# Antibody replacements at the surface of PqqD

The target was coenzyme PQQ synthesis protein D (PqqD) from Microbacteriaceae.

Target sequence: MRVADGVGIEVDGDVVYAAPLPDGPIMVLQGVAALIWTVSAGLERGDVAGVVAERTGADVASIRADIDAFLREMLERGLLVED

Starting antibody Fv, numbered sequentially along each chain: VH: QVQLVQSGAEVKKPGSSVKVSCKASGGAVKTQLIGWVRQAPGQGLEWVGSVFALFDYTNYARKFQGRVTITADKSSNIAYMELTSLRFEDTAVYYCARDRYKPGPFYYTINNSGLDVWGQGTTVTVSS VL: QSALTQPPSASGSPGQSVTISCTGTYNDIGGSDDVSWYQQHAGKVPKLMIFEVSKRPSGVPDRFSGSKSGNTASLTVSGLQAEDEADYYCSSVDPSTRRAVFGGGTKLTVL

Computed backbone of the complex, before any changes:
């Protein structure tokens, strides 16, 4: 997965700011949402939950549904794309 | 906790320009959507425009397009609104205000719909 | 100039309810989730009372409520008190341009 063309990204500390340019809504990604976004680059959609679980110490089964829902929304909004 | 403090009152002649400053205390301007709203004497609120400094993201009301420039200095925590070619009708109190983060299940969003912290206002008088 | 129309005045007696309307287009109101309401007492800065059509910021009493039907947003003030006497402004955001607009304002008088 990768960031879609025409999406602006800025990072300030641990917070990711993303917006479809030139006038799309600004999204503020903090905490686990910022981690999911960052990990998603260069991974297949199905692999993201495993990597997040490893980095957070969470049980993958307990977080997979939320991660899949987040990624589905990013794909539907056109912020992330699959190859 | 977060306060917006604006520059002092200005008296200007027609055809000149004014630049109003808006300094955030207790927060970073560069990660906030800063809006500008004016109010002429005895009149209602009028949206002028907004800035989000991280993306250099600006938006202006059609009425002010070509006369207004809204900027933010990332390092000094100050936003600015400059209005050029001043007319008598530009006499107003000019407010800066911060748009709130809208919570969601996964992330926050920022837009121009919830101005929750307001500066004290800057009176600009245009007279000959 | 303003795409949002409010009545210029409204009034009610203490303890009663008053509803202030804000009418726009589909782009301004009907298709927008970003309708807000501001209260302004004379000589004071505006205060956010309602955002996202119907949500209240912390510290705003629940006698202030917001709603939307079609292209009309409404602010209802129930249990009217003397301190509710103020000017009230609606605002919305056009989803296509992200530009905001204010209504002309409504002077609420408590009789």
């Amino acid at each position: 997965m990768r960031v879609a063309d025409g999406v602006g990204i800025e990072v300030d500390g641990d917070v990711v700011y993303a917006a479809p340019l030139p006038d799309g809504p600004i999204m503020v990604l903090q905490g686990v949402a910022a981690l999911i976004w960052t990990v998603s680059a260069g991974l297949e959609r199905g692999d993201v939950a495993g990597v997040v679980a490893e980095r957070t110490g969470a049980d993958v089964a307990s977080i997979r549904a939320d991660i899949d829902a987040f990624l589905r929304e990013m794909l539907e909004r056109g912020l992330l794309v699959e190859d | 906790q977060v306060q917006l403090v604006q520059s002092g009152a200005e008296v200007k002649k027609p055809g000149s320009s004014v630049k109003v400053s808006c300094k955030a205390s207790g927060g970073a301007v560069k990660t906030q959507l800063i809006g500008w709203v004016r109010q002429a004497p005895g009149q209602g609120l009028e949206w002028v425009g907004s800035v989000f400094a991280l993306f250099d993201y600006t938006n202006y009301a059609r009425k002010f397009q070509g006369r207004v420039t809204i900027t933010a200095d990332k390092s000094s925590n100050i936003a600015y609104m400059e209005l050029t070619s001043l007319r008598f009708e530009d006499t107003a109190v000019y407010y800066c205000a911060r748009d709130r983060y809208k919570p969601g299940p996964f992330y926050y969003t920022i837009n121009n719909s919830g101005l929750d912290v307001w500066g004290q206002g800057t009176t600009v008088t245009v007279s000959s | 100039q303003s795409a949002l129309t409010q009545p210029p005045s409204a009034s009610g007696s203490p303890g009663q309810s008053v509803t202030i309307s804000c009418t726009g287009t589909y782009n301004d109101i009907g298709g927008s989730d970003d309708v807000s309401w501001y209260q302004q007492h004379a000589g004071k800065v505006p205060k956010l009372m309602i955002f996202e059509v119907s949500k209240r910021p912390s510290g705003v009493p629940d006698r202030f409520s917001g709603s939307k039907s079609g292209n009309t947003a409404s602010l209802t003030v129930s249990g009217l008190q003397a301190e509710d006497e103020a000017d009230y402004y609606c605002s919305s955001v056009d989803p296509s341009t992200r530009r905001a607009v204010f209504g002309g304002g409504t002077k609420l008088t408590v009789l």

Nothing here was measured: all structures and outcomes are computed predictions.

1. The first trial applied heavy-chain L54I + light-chain S96I to the starting design, the initial reference. L54 lay against target E10 and Y17, while S96 grazed target D23. The modelled interface deteriorated sharply. I54 kept the same neighbours, I96 made no stable contact, and heavy-chain T31 lost target D12. These modest shifts neither explain the drop nor show which replacement caused it.

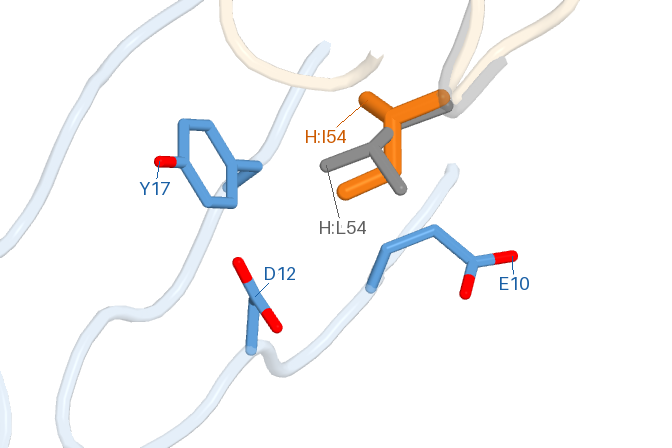
Heavy-chain L54I near target E10, D12 and Y17, with the old side chain in gray, the new one in orange and target residues in blue. Here and below, any dashes link polar atoms that lie close in one sampled model; some don't hold up in repeat predictions, and the text doesn't count them.

2. Heavy-chain Y57F removed the hydroxyl from a tyrosine that touched target P22, D23 and I26 and hydrogen-bonded to the backbone of D23 and G24. Predicted affinity was essentially unchanged, and the reference stayed. F57 lost the hydrogen bonds but kept the packing and added target A19 and L21, which may have compensated.

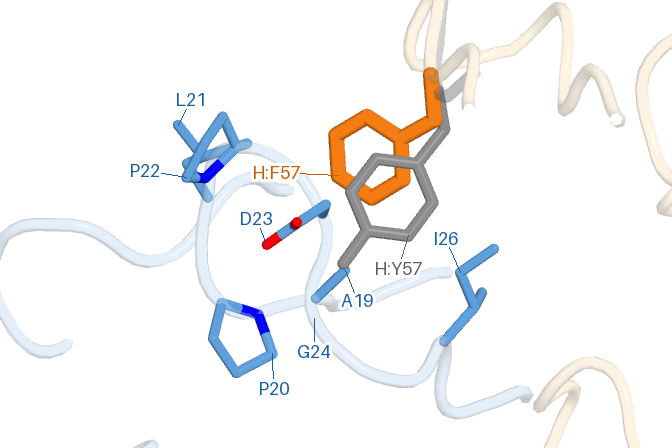
Heavy-chain Y57F beside target A19, the P20 to G24 loop and I26.

3. Heavy-chain Y107H + T109W changed the third hypervariable loop, CDR-H3. Y107 rested on target M27, L29, E73 and M74 and hydrogen-bonded to E73 and R77, whereas T109 only brushed target I26 and M27. The pair came out far behind in the prediction. H107 lost M74 and the bond to R77. W109 reached target P25, I26, M27 and R77, but heavy-chain F106 and Y108 lost packing. The smaller ring, the bulky tryptophan or both may have unsettled the loop.

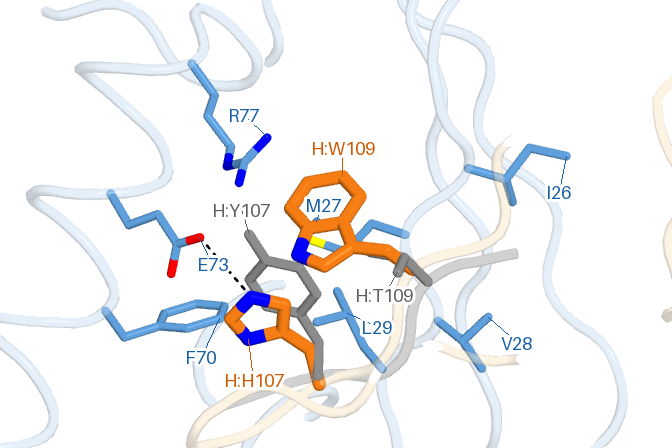
Heavy-chain Y107H + T109W with target I26 to L29, F70, E73 and R77.

4. Heavy-chain Y107K put a positive charge in place of that same tyrosine, next to target E73. The predicted effect was strongly negative. K107 formed a salt bridge with E73 and touched target M27, L29 and F70, but lost M74 and R77, while heavy-chain Y101 and F106 lost their packing. A flexible, charged chain probably cannot fill this partly hydrophobic site as a ring does.

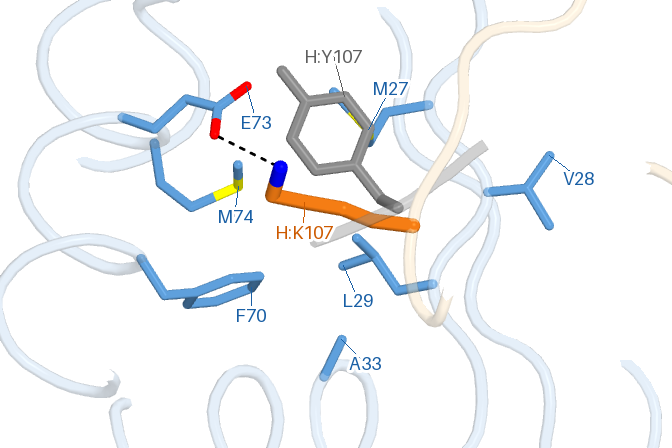
Heavy-chain Y107K among target M27 to L29, A33, F70, E73 and M74.

5. Heavy-chain Y108R replaced a residue that paired backbone to backbone with target V28 and leaned on V28 and Q30. This variant was predicted to bind worse. R108 kept the backbone bond and hydrogen-bonded to Q30, but the packing disappeared, suggesting that the ring's broad surface was worth more than a polar contact.

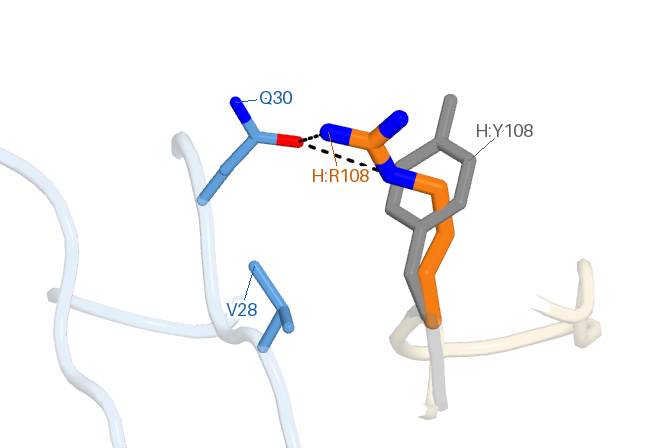
Heavy-chain Y108R next to target V28 and Q30.

6. Heavy-chain Y108P tried proline at the same spot over target V28 and Q30. Predicted affinity decreased. P108 retained the backbone bond and contact with V28 but did not reach Q30. Lost coverage was again a plausible cause, perhaps along with proline's constraint on the loop.

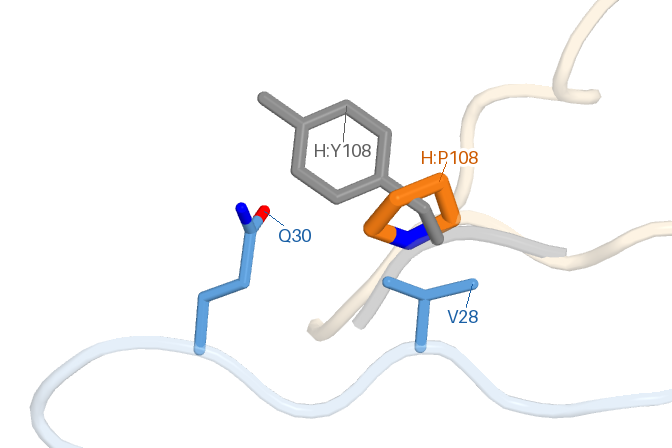
Heavy-chain Y108P with target V28 and Q30.

7. Heavy-chain T31S + Y101S shortened two side chains: T31 in CDR-H1 touched target D12 and Y17, and Y101 in CDR-H3 touched target V28. The modelled interface deteriorated greatly. S31 kept only Y17, S101 had no lasting target contact, and heavy-chain I110 lost its packing on target I26. Reduced nonpolar contact probably mattered, though the two effects could not be separated.

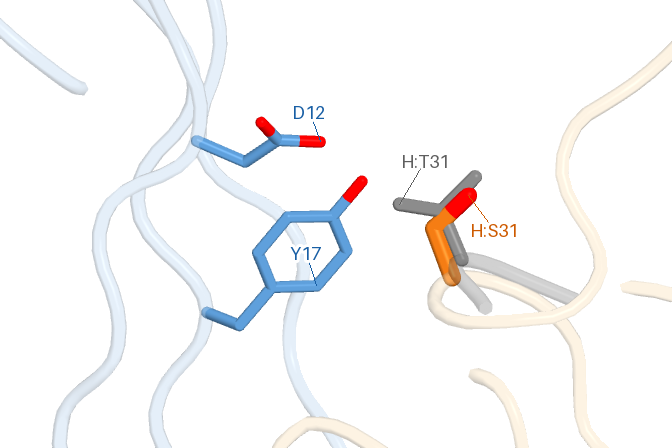
Heavy-chain T31S near target D12 and Y17.

8. Heavy-chain Y101D changed only the tyrosine resting on target V28. It came out far behind in the prediction. D101 made no stable contact, heavy-chain F106 left target A69 and F70, and heavy-chain F55 lost target I26. The ring may both cover V28 and brace the loop, jobs that a short polar side chain would do poorly.

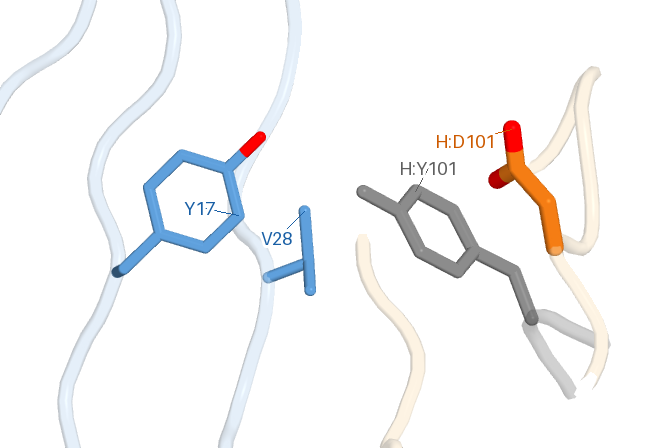
Heavy-chain Y101D with target Y17 and V28.

9. Heavy-chain Y107E + I110W altered the tyrosine bonded to target E73 and R77, plus an isoleucine that touched target I26 and V28 and made a backbone bond with I26. The predicted effect was severely negative. The model could not place the antibody reliably, so new contacts could not be read. Repulsion from E73 and crowding by tryptophan were both possible causes.

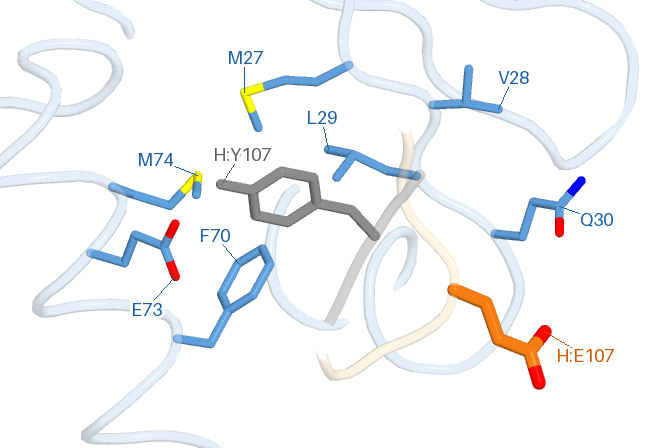
Heavy-chain Y107E, overlaid on the reference pose, with target M27 to Q30, F70, E73 and M74.

10. Heavy-chain I110L shifted the branch point of that side chain lying over target I26 and V28. Predicted affinity increased, and this design became the reference. L110 kept the same packing partners and backbone bond, so the contacts did not explain the gain. Leucine may simply have fitted this hydrophobic strand more comfortably.

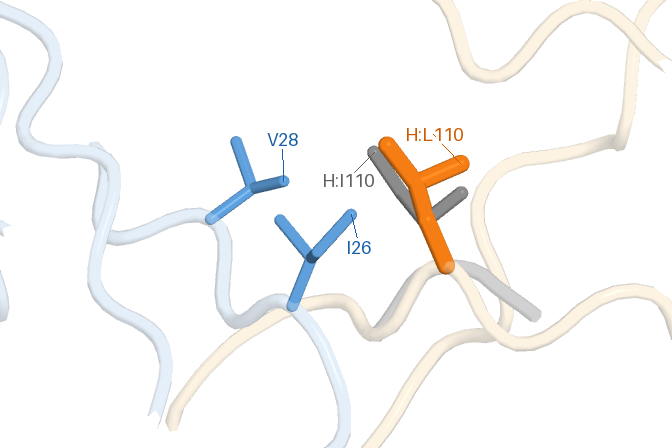
Heavy-chain I110L against target I26 and V28.

11. Light-chain S32T added a methyl group to a CDR-L1 residue with no lasting target contact. The prediction hardly moved, and the replacement was not kept. T32 also stayed clear of the target, which probably explained the lack of effect.

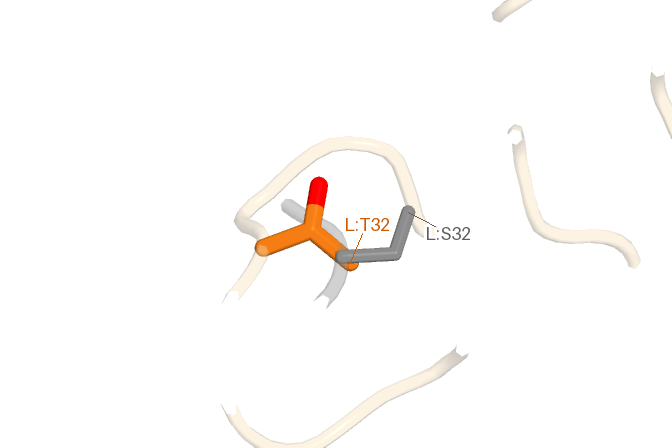
Light-chain S32T, with no target residue near enough to be drawn.

12. Heavy-chain Y107R replaced the tyrosine that spanned target M27, L29, E73, M74 and R77. The design was predicted to bind worse than the reference. R107 kept M27 and L29 and formed a salt bridge with E73, but lost M74 and brought its positive charge close to R77. Tyrosine's advantage seemed to be that it filled the site and bonded to both oppositely charged residues without repelling either.

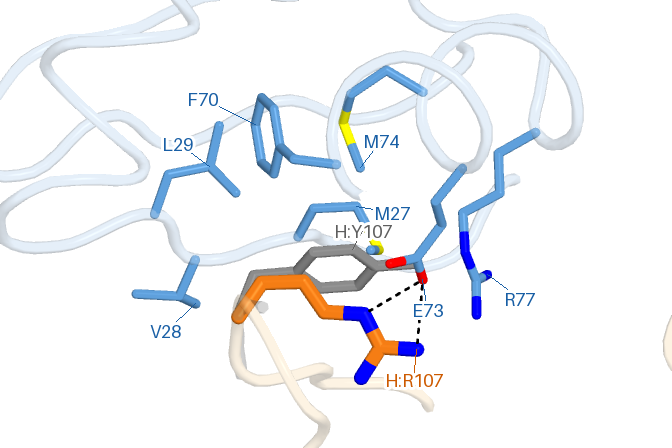
Heavy-chain Y107R among target M27 to L29, F70, E73, M74 and R77.

13. Heavy-chain Y108T + T109V changed the ring covering target V28 and Q30 and its neighbour, which skimmed target P25, I26 and M27. Predicted affinity decreased steeply. T108 kept only the backbone bond to V28, and V109 remained marginal. The missing ring fitted the earlier results at 108, although valine may have contributed.

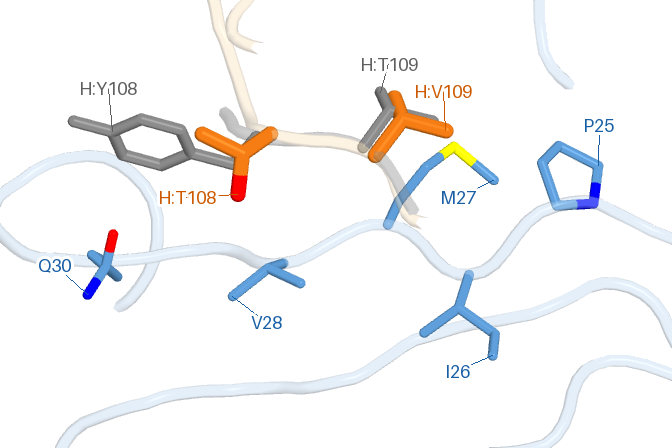
Heavy-chain Y108T + T109V along target P25 to V28 and Q30.

14. Heavy-chain F55L + light-chain R98N involved both chains. F55 in CDR-H2 spread over target G8 to E10, Y17 to A19, L21 and I26, and R98 in CDR-L3 touched target P25. The modelled interface improved, making this the new reference. L55 covered only I9, E10, Y17 and I26, and heavy-chain L110 lost target V28. N98 kept P25 and gained a hydrogen bond to the backbone of target D23. That bond or an easier fit for leucine could have helped, but neither replacement was tried alone.

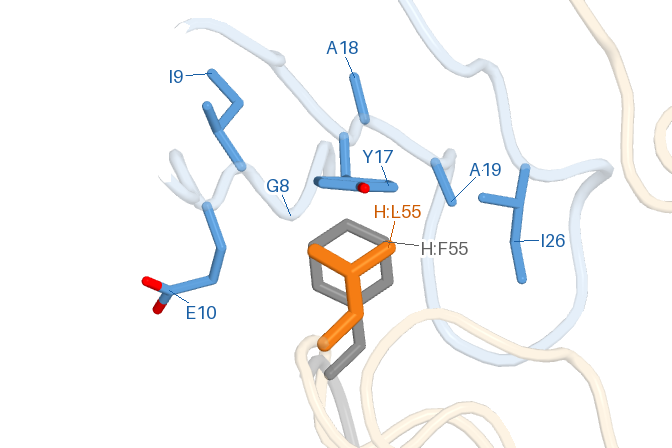
Heavy-chain F55L with target G8 to E10, Y17 to A19 and I26.

15. Heavy-chain T31N replaced a threonine that by now touched only target Y17. The predicted effect was neutral, and the reference stood. N31 made the same contact, suggesting some freedom among small polar residues here.

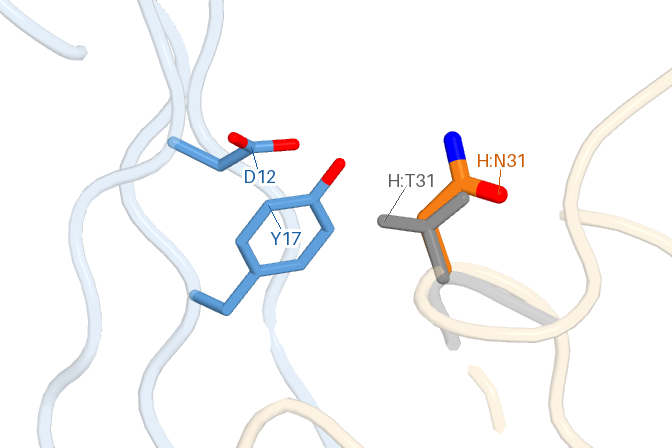
Heavy-chain T31N beside target D12 and Y17.

16. Heavy-chain F106G removed the ring that sat on target A69 and F70. It came out behind in the prediction. G106 merely grazed target A33, and heavy-chain Y107 lost target L29 and M74. Phenylalanine probably both covered the helix and steadied its neighbour, whereas glycine would leave the loop more flexible.

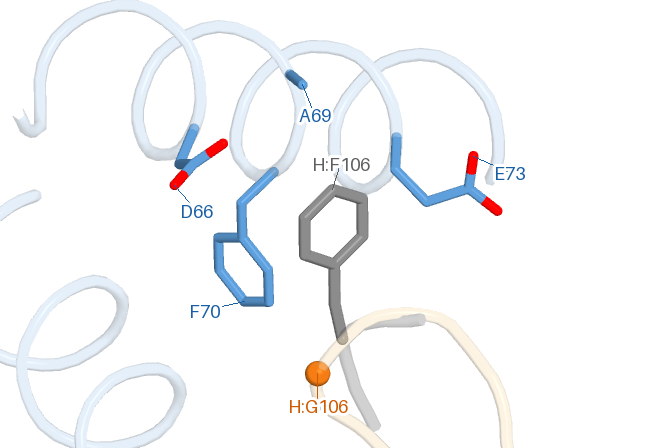
Heavy-chain F106G facing target D66, A69, F70 and E73.

17. Heavy-chain Y57V + L110W shrank one side chain and enlarged another. Y57 lay along target P22 to G24 and I26, with hydrogen bonds to the loop's backbone, while L110 packed against and backbone-bonded to target I26. The pair was predicted to bind much worse. V57 kept only packing on D23 and I26. W110 held its backbone bond and added target Y17 and V28, but heavy-chain L55 lost I26 and light-chain N98 lost its bond to D23. The missing ring, crowding by tryptophan or both may have shifted the fit.

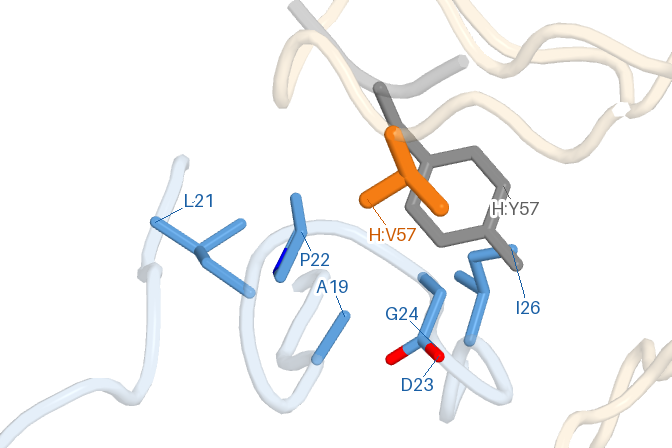
Heavy-chain Y57V beside target A19, L21 to G24 and I26.

The best design came from trial 14. It carried heavy-chain F55L + I110L and light-chain R98N, and was predicted to bind better than the starting antibody, with a confidently modelled interface.

Final sequence: VH: QVQLVQSGAEVKKPGSSVKVSCKASGGAVKTQLIGWVRQAPGQGLEWVGSVFALLDYTNYARKFQGRVTITADKSSNIAYMELTSLRFEDTAVYYCARDRYKPGPFYYTLNNSGLDVWGQGTTVTVSS VL: QSALTQPPSASGSPGQSVTISCTGTYNDIGGSDDVSWYQQHAGKVPKLMIFEVSKRPSGVPDRFSGSKSGNTASLTVSGLQAEDEADYYCSSVDPSTNRAVFGGGTKLTVL

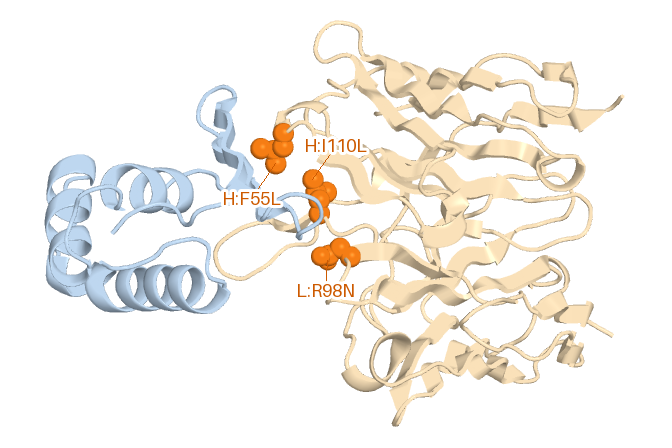
The final complex, with the target in pale blue, the antibody in pale orange and side chains that differ from the start as orange spheres.

For PqqD, the predictions favor an aromatic CDR-H3 lying along the target's I26 to L29 strand, with backbone hydrogen bonds from heavy-chain 108 and 110. They favor heavy-chain Y101 on target V28, F106 on target A69 and F70, and Y108 over target V28 and Q30. Heavy-chain 107 did best as tyrosine, joining hydrophobic packing with bonds to target E73 and R77, and 110 did best as leucine against target I26.

In CDR-H2, the predictions favor hydrophobic side chains around target Y17 and I26, as supplied by heavy-chain F52, L54 and L55, and either tyrosine or phenylalanine at 57 along the target's P22 to G24 loop. Light-chain N98 bonded to that loop, though its benefit was seen only together with heavy-chain L55. Heavy-chain K30 formed a salt bridge with target D12 but was never varied. Heavy-chain 31 and light-chain 32 tolerated conservative replacements.

The predictions argue against trading the CDR-H3 rings for charged or small residues, even when a salt bridge results. Tryptophan at heavy-chain 109 or 110 also calls for caution: it appeared only in pairs, but each of those was predicted to bind much worse.